Scientist: The target is a HicB-like antitoxin domain protein: MRYAVVIEKAEGNYSAYVPDLPGCVATGETVAAVEAEIREAIRFHIDGLKDDGLPAPAPTSLAVSIET

The starting antibody Fv is: VH: EVQLLESGGGLVQPGGSLRLSCAASGFDLSYYQVSWVRQAPGKGLEWVSSIIGPGGYTYYADSVKGRFTISRDNSKNTLYLQMNSLRAEDTAVYYCARGRGYSSPGFRLFPVWGQGTTVTVSS VL: QAVLTQPASLSASPGASASLTCTLRSGIRVGGRGFYWYQQKPGSPPQYLLRYGKKSKKQQGSGVPSRFSGSKDASANAGILLISGLQSEDEADYYCMIARIYGAVFGGGTKLTVL

Here is the predicted structure of the unmutated complex.
């Protein structure tokens, strides 16, 4: 399964969220750090849904960069 | 130092409204999961509501859905709980509690608690 | 039916051990979820004691003595808080909690009396 991740630059750090998993978020001081944190957050979020007897949403979002 | 200070409790009639505040100091509340947890007199703890992340995702216990609204004002570093259509069973001490920061997913841990504010719903 | 069940009270002597149980409702697995434990004394907010998920993933609260420890009993679908070497200041209410993806569930609490 592949979930799209959006990384945003914030004041002094980075934050990430997963469009198809509401509430699945992470922060980090670098892009690499927040990438590692959101990967772990996705695993935990999916495991938490499973433990609570809830279905994991299918990944339906894509994230792309468009040159302008 | 990390601190949470609740205010806004009081006596209110059934069907009334009340807004609780929780002033945070020593940390930026927008980077943490923050929650309201209540305790009725002589009873145990009950999770009420949480707000998570810079995106402001909100979650509620079934017992308060549709009546309570959690919010925050990041410029004042303050968490709010708007309580409407209050019932006698909402009588409790309301605690503000901070979870982990977003380097750890979820709000499974409440390491920091305020001292609480008392809400009494009575005719 | 409560999701987490704790005995209402427990008594033990100074110097002894107390074993406080927190039982998940039938049909809920102990899986990868951890049990969180809180202590509350009269007139005070709860204080975090520890978390126990897997044996190697224990997390002790700041300043919590090592005589407080956690475990689980998978056959009983339960988390356990063990307090060894009981002292009079351990007399308090003890709550277990499990995290849910969108919330948290507390047990009803156990009043520990040290006699």
């Amino acid at each position: 399964m592949r979930y799209a991740v959006v990384i945003e630059k914030a004041e002094g750090n980075y934050s990430a969220y997963v469009p198809d998993l509401p509430g699945c978020v992470a922060t980090g001081e670098t892009v690499a750090a927040v990438e590692a944190e959101i990967r772990e957050a996705i695993r935990f979020h999916i495991d938490g849904l499973k433990d609570d007897g809830l279905p994991a949403p299918a990944p339906t979002s894509l994230a792309v960069s468009i040159e302008t | 130092e990390v601190q949470l200070l609740e205010s806004g409790g009081g006596l209110v009639q059934p069907g009334g409204s009340l807004r609780l505040s929780c002033a945070a100091s020593g940390f930026d509340l927008s980077y943490y999961q923050v929650s309201w947890v209540r305790q009725a007199p002589g009873k145990g703890l009950e999770w009420v509501s949480s707000i998570i992340g810079p995106g402001g995702y909100t979650y509620y216990a079934d017992s308060v859905k549709g009546r309570f609204t959690i919010s925050r004002d990041n410029s004042k570093n303050t968490l709010y709980l708007q309580m409407n259509s209050l019932r006698a069973e909402d009588t409790a001490v309301y605690y503000c509690a901070r979870g982990r920061g977003y380097s750890s997913p979820g709000f499974r841990l409440f390491p920091v608690w305020g001292q609480g504010t008392t809400v009494t719903v009575s005719s | 039916q409560a999701v987490l069940t704790q005995p209402a009270s427990l008594s033990a002597s100074p110097g002894a051990s107390a074993s406080l149980t927190c039982t998940l409702r039938s049909g809920i697995r102990v899986g990868g979820r951890g049990f969180y434990w809180y202590q509350q004394k009269p007139g005070s907010p709860p204080q975090y004691l520890l978390r126990y998920g897997k044996k190697s993933k224990k997390q002790q609260g700041s300043g919590v003595p090592s005589r407080f420890s956690g475990s689980k009993d998978a056959s009983a679908n339960a988390g356990i808080l063990l307090i060894s070497g009981l002292q009079s200041e351990d007399e308090a209410d003890y709550y277990c909690m499990i995290a849910r993806i969108y919330g948290a569930v507390f047990g009803g609490g156990t009043k520990l009396t040290v006699l």

How does it sit?

Colleague: Every structure and binding effect here comes from prediction, not laboratory testing. Numbering runs sequentially along each chain, and binder residues are marked VH or VL. VH Tyr57 lies against target Pro22, Gly23 and Val25, while VH Tyr102 covers Val25 and Ala26 and pairs backbones with Thr27. VL Arg33 forms salt bridges with the target's helical Asp51 and Asp52, and VL Arg100 with Asp52. VL Ile101 touches target His45 and Gly48, and VL Tyr102 meets Leu49 and Leu54.

Scientist: Would VL R33L, in CDR-L1, be a step backward?

Colleague: Yes, predicted binding worsens. Leucine has no charge to offer target Asp51 and Asp52, and the variant has no reliable pose.

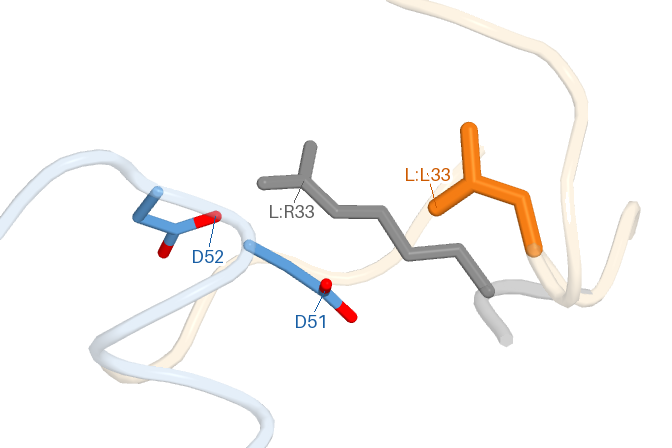
VL R33L is overlaid on the earlier pose, with the old side chain gray, the new one orange and target Asp51 and Asp52 blue. Each close-up shows one of several predicted models, with close polar atoms joined by dashes; the description keeps to bonds found in a majority of the models.

Scientist: Is VH F107R, in CDR-H3, likely to hurt the interaction?

Colleague: No, it is predicted to help greatly, and it becomes the incumbent, the design that gets edited next. Phenylalanine makes no stable contact, whereas arginine supplies a complementary charge and forms a salt bridge with target Glu37. The VH Ser104 backbone also gains a hydrogen bond to Glu37, and VH Pro54 meets target Ser15.

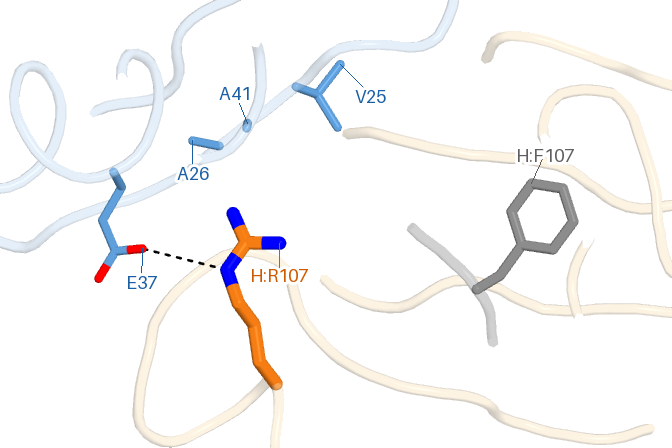
VH F107R appears in the new pose with target Val25, Ala26, Glu37 and Ala41.

Scientist: What's VH R107K likely to do to binding?

Colleague: Diminish it, by prediction. Lysine keeps the charge but loses the bridge to target Glu37, and the VH Ser104 hydrogen bonds go too. Arginine's longer reach and forked tip probably matter.

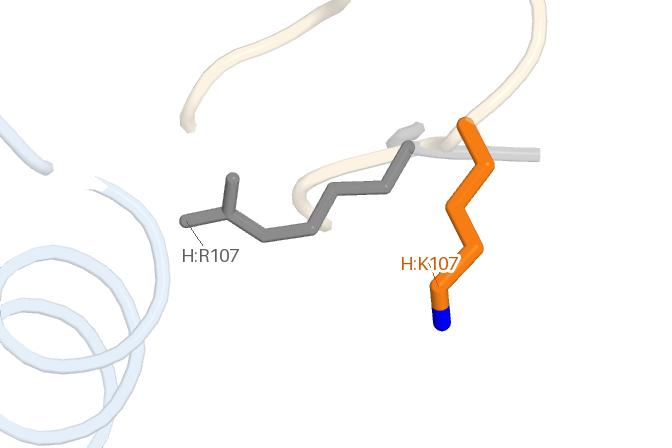
VH R107K is shown with no target residue close enough to draw.

Scientist: Does VL R29Q with VL I101T compromise binding relative to the incumbent?

Colleague: Yes, modelled binding suffers badly, with no dependable pose. In the incumbent, VL Arg29 rests against target Asp51 and bonds to its backbone, while VL Ile101 covers His45, Gly48 and Leu49. Charge and hydrophobic bulk go together, so this step cannot apportion the blame.

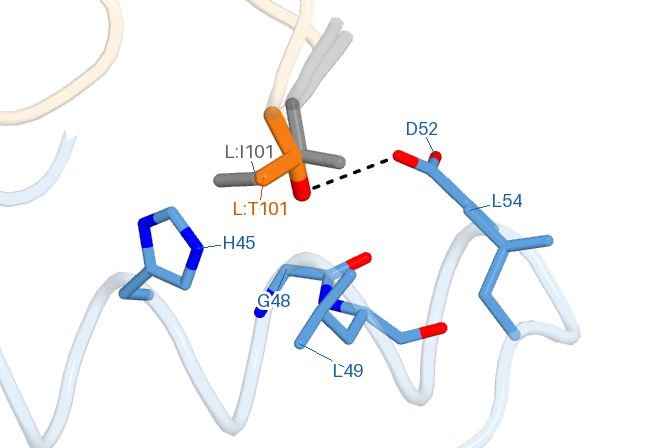
VL I101T is shown with target His45, Gly48, Leu49, Asp52 and Leu54.

Scientist: Would VH Y57W, in CDR-H2, set the binder back?

Colleague: Yes, predicted binding worsens sharply. Tryptophan keeps target Pro22 and Gly23 but loses Val25, and VH Ser104 lets go of Glu37. The larger ring may disturb how the neighbouring loops sit.

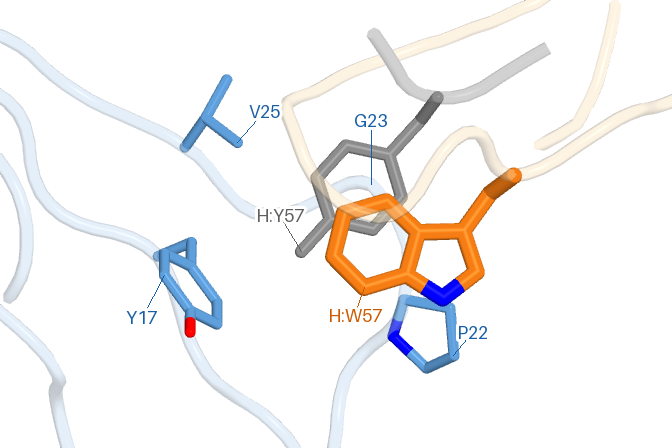
VH Y57W is shown with target Tyr17, Pro22, Gly23 and Val25.

Scientist: Should we expect VH P105R, in CDR-H3, to hurt?

Colleague: No, it is expected to help, and it is carried forward. Neither residue holds a steady contact at this step, so the cause is unclear. Elsewhere, VH Ile52 gains target Gly23, and VH Pro54 trades Ser15 for Val25 and Thr27.

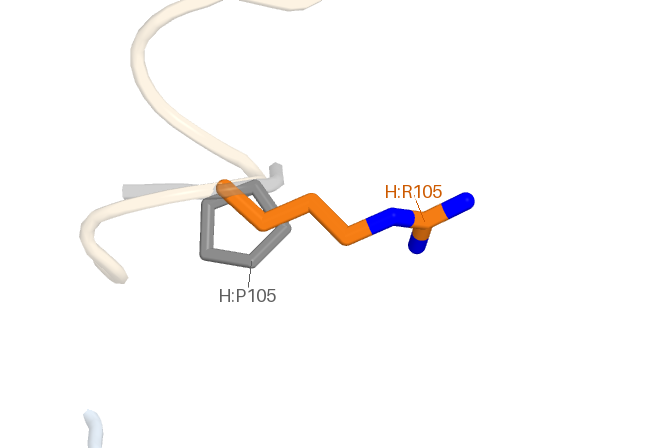
VH P105R appears with no target residue near enough to draw.

Scientist: What's VH Y102L likely to do?

Colleague: Greatly diminish predicted binding. Leucine still touches target Val25 and Ala26 and keeps the backbone bond to Thr27, so its own contacts don't explain the drop. The packing just gained by VH Ile52 and VH Pro54 disappears, suggesting that the ring helps seat CDR-H2.

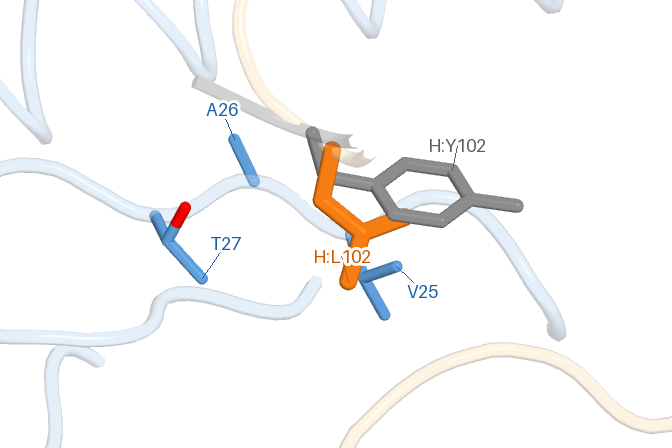
VH Y102L is shown with target Val25, Ala26 and Thr27.

Scientist: Does VH S103G with VL Y102H compromise binding?

Colleague: Yes, severely in the prediction, which finds no trustworthy pose. VH Ser103 only grazes target Thr27 and Glu37, while VL Tyr102 rests on Leu49 and Leu54. Glycine could loosen the loop, or the smaller, polar histidine could suit those leucines poorly; the effects aren't separable.

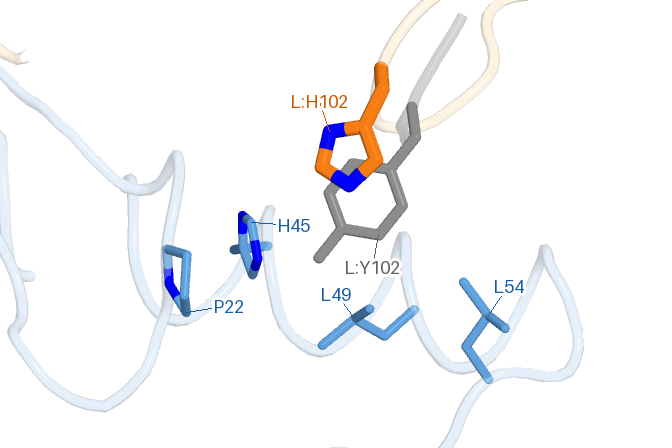
VL Y102H is overlaid on the earlier pose beside target Pro22, His45, Leu49 and Leu54.

Scientist: Would VL R33Y be a step backward?

Colleague: Yes, computed binding is far worse and the pose uncertain. Tyrosine cannot replace the salt bridge to target Asp52. Since leucine also does worse here, the positive charge looks important.

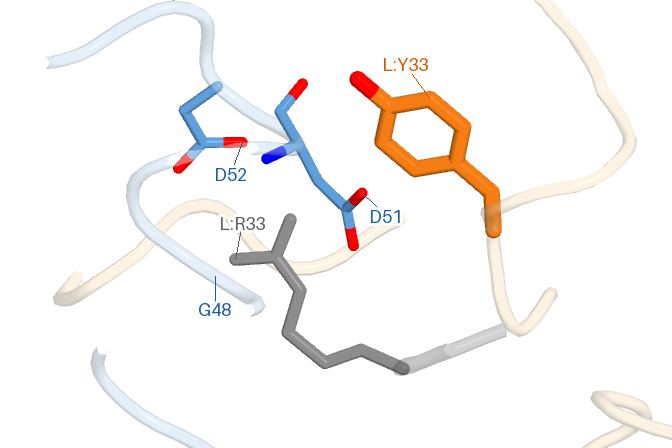
VL R33Y is overlaid on the earlier pose beside target Gly48, Asp51 and Asp52.

Scientist: Is VH S30I with VL G32R likely to hurt?

Colleague: Yes, the pair is predicted to hurt. VH position 30 stays uninvolved. VL Gly32 only brushes target Asp51, whereas the arginine forms a salt bridge with Asp47. Other contacts come and go, including lost packing between VL Arg29 and target Asp51, so an added bridge need not mean a net gain.

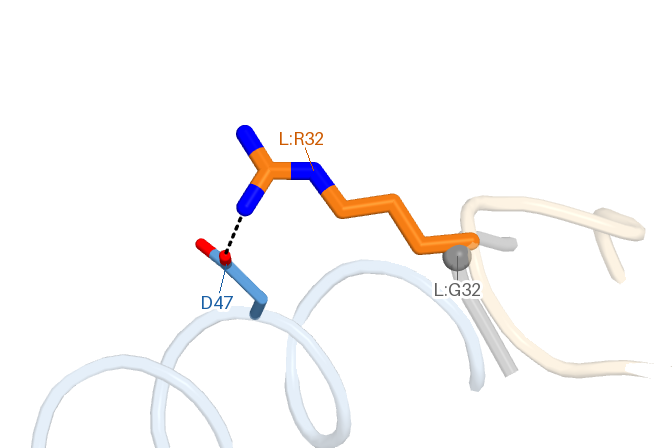
VL G32R is shown with target Asp47.

Scientist: What's VH Y102D likely to do to binding?

Colleague: Weaken it greatly, as modelled. Aspartate gives up target Val25, Ala26 and the backbone bond to Thr27, and the pose shifts. A short, charged side chain seems ill suited to this largely nonpolar stretch of strand.

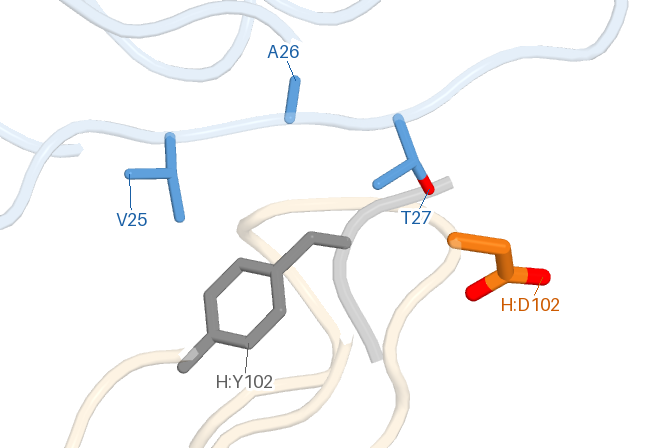
VH Y102D is shown with target Val25, Ala26 and Thr27.

Scientist: Does VH G55Q with VL I101T compromise binding relative to the incumbent?

Colleague: No, it's a predicted improvement, and both swaps stay. Where glycine has no lasting contact, VH Gln55 hydrogen-bonds to target Glu8 and Ser15 and leans on Tyr17, its amide suiting those polar strand residues. VL Thr101 keeps target His45 and Leu49, drops Gly48 and a bond to Asp52, and bonds to the Leu49 backbone. VH Tyr59 also gains bonds to the backbone of target Pro22 and Gly23. Neither swap appears alone, so neither gets sole credit.

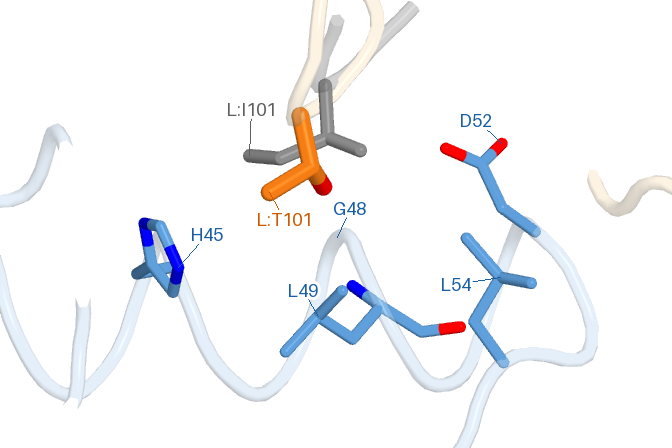
VL I101T is shown among target His45, Gly48, Leu49, Asp52 and Leu54.

Scientist: Would VH S103R set the binder back?

Colleague: Yes, predicted binding falls steeply. Like serine, arginine only skims the target, here at Asn13 and Thr27. But neighbouring VH Tyr102 loses its backbone pairing with Thr27, and the VH Tyr59 bonds vanish. Perhaps the bulk pushes the loop off the strand.

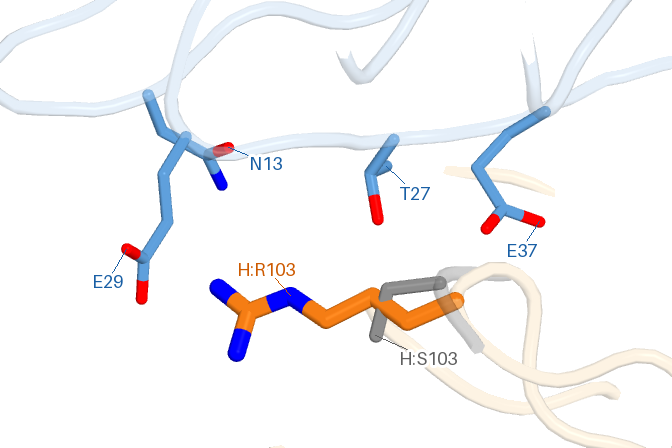
VH S103R is shown with target Asn13, Thr27, Glu29 and Glu37.

Scientist: Is VH S104A likely to hurt the interaction?

Colleague: No, it is expected to stay about the same, and the incumbent stands. Alanine loses both hydrogen bonds to target Glu37, while the VH Ser103 backbone gains one to Thr27, possibly compensating.

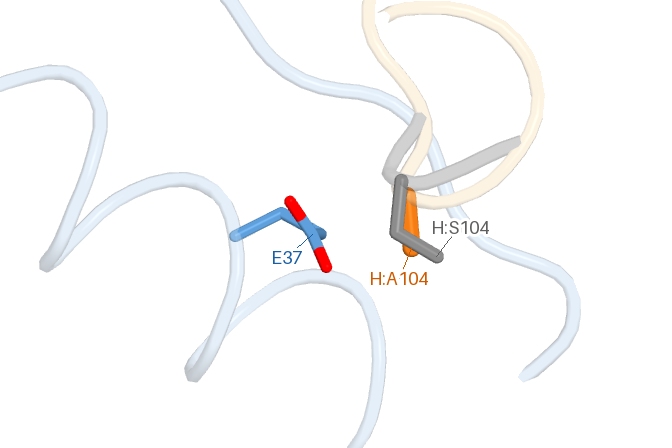
VH S104A is shown with target Glu37.

Scientist: What's VH Y31N, in CDR-H1, likely to do?

Colleague: Next to nothing to predicted binding, so tyrosine stays. Ring contact with target Thr27 gives way to a hydrogen bond with Asn13, apparently an even trade.

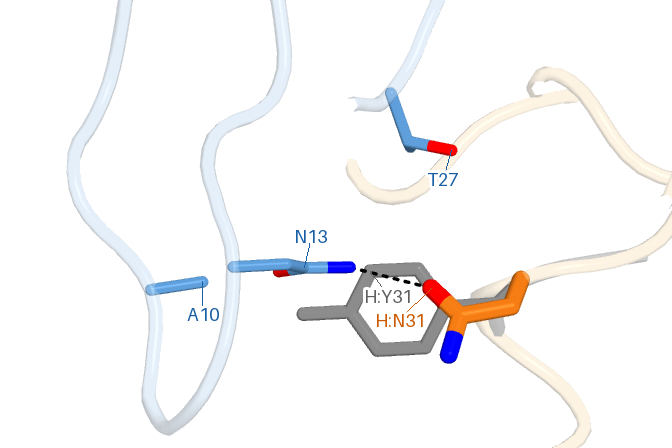
VH Y31N is shown with target Ala10, Asn13 and Thr27.

Scientist: Does VL R100N, in CDR-L3, compromise binding?

Colleague: Yes, heavily, by prediction. The salt bridge to target Asp52 goes, the shorter, neutral asparagine merely brushes Leu54, and the binder adopts a different pose. That bridge may fix its orientation.

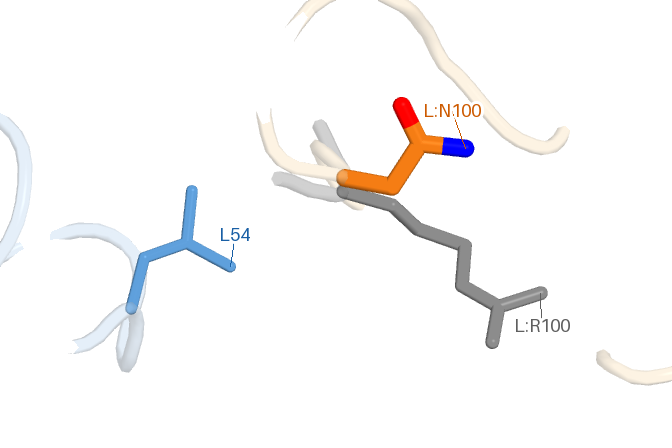
VL R100N appears in the new pose with target Leu54.

Scientist: Would VH S103R with VL R100L be a step backward?

Colleague: Yes, a large one in computed binding. VH Arg103 hardly reaches target Thr27, VL Leu100 cannot bridge to Asp52, and the pose shifts, breaking the backbone pairing of VH Tyr102. VH S103R is damaging alone, so leucine's share is unknown.

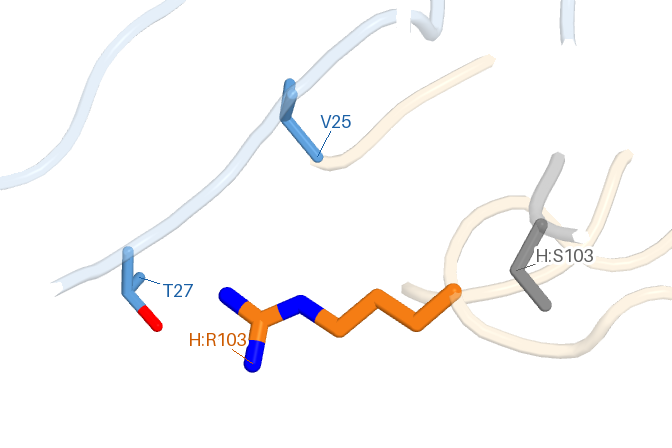
VH S103R appears in the new pose with target Val25 and Thr27.

Scientist: Is VL R100Y likely to hurt?

Colleague: Yes, it is predicted to hurt badly, leaving no convincing pose. Tyrosine offers bulk but no charge for target Asp52, which again points to the salt bridge.

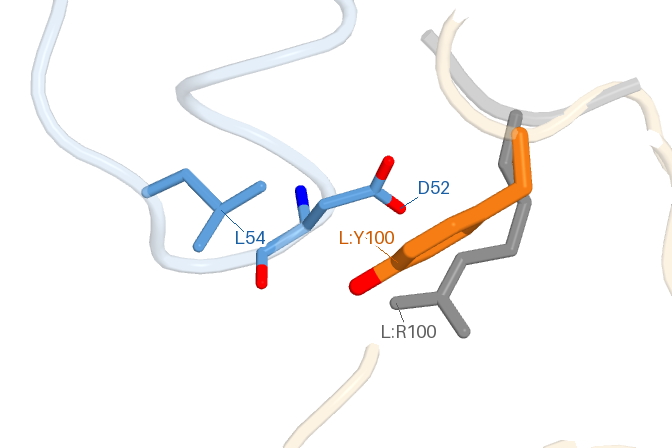
VL R100Y is overlaid on the earlier pose beside target Asp52 and Leu54.

Scientist: Which design comes out best overall?

Colleague: The one carrying VH G55Q, VH P105R, VH F107R and VL I101T: VH: EVQLLESGGGLVQPGGSLRLSCAASGFDLSYYQVSWVRQAPGKGLEWVSSIIGPQGYTYYADSVKGRFTISRDNSKNTLYLQMNSLRAEDTAVYYCARGRGYSSRGRRLFPVWGQGTTVTVSS VL: QAVLTQPASLSASPGASASLTCTLRSGIRVGGRGFYWYQQKPGSPPQYLLRYGKKSKKQQGSGVPSRFSGSKDASANAGILLISGLQSEDEADYYCMIARTYGAVFGGGTKLTVL

Its predicted binding is far better than the starting design's, and its interface is confidently modelled. In this complex, VH Arg105 also forms a salt bridge with target Glu29, and VL Arg29 with target Asp51.

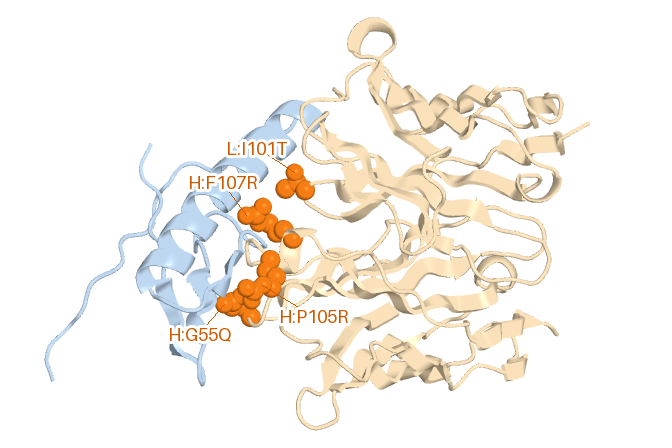
The final complex shows the target in pale blue and the binder in pale orange, with changed side chains as orange spheres.

Scientist: So what does this target want from a binder?

Colleague: The predictions favor arginines facing its acidic residues, especially VL Arg33 and VL Arg100 at Asp52, and VH Arg107 at Glu37, where even lysine falls short. VH Arg105 helps too. They favor tyrosine at VH 57 and VH 102, covering the target from Pro22 to Thr27, and, as a pair, hydrogen-bonding VH Gln55 and VL Thr101. VH 31 tolerates asparagine and VH 104 alanine. They argue against neutralizing the arginines at target Asp52, enlarging VH Tyr57, removing the ring of VH Tyr102, or crowding VH 103 with arginine.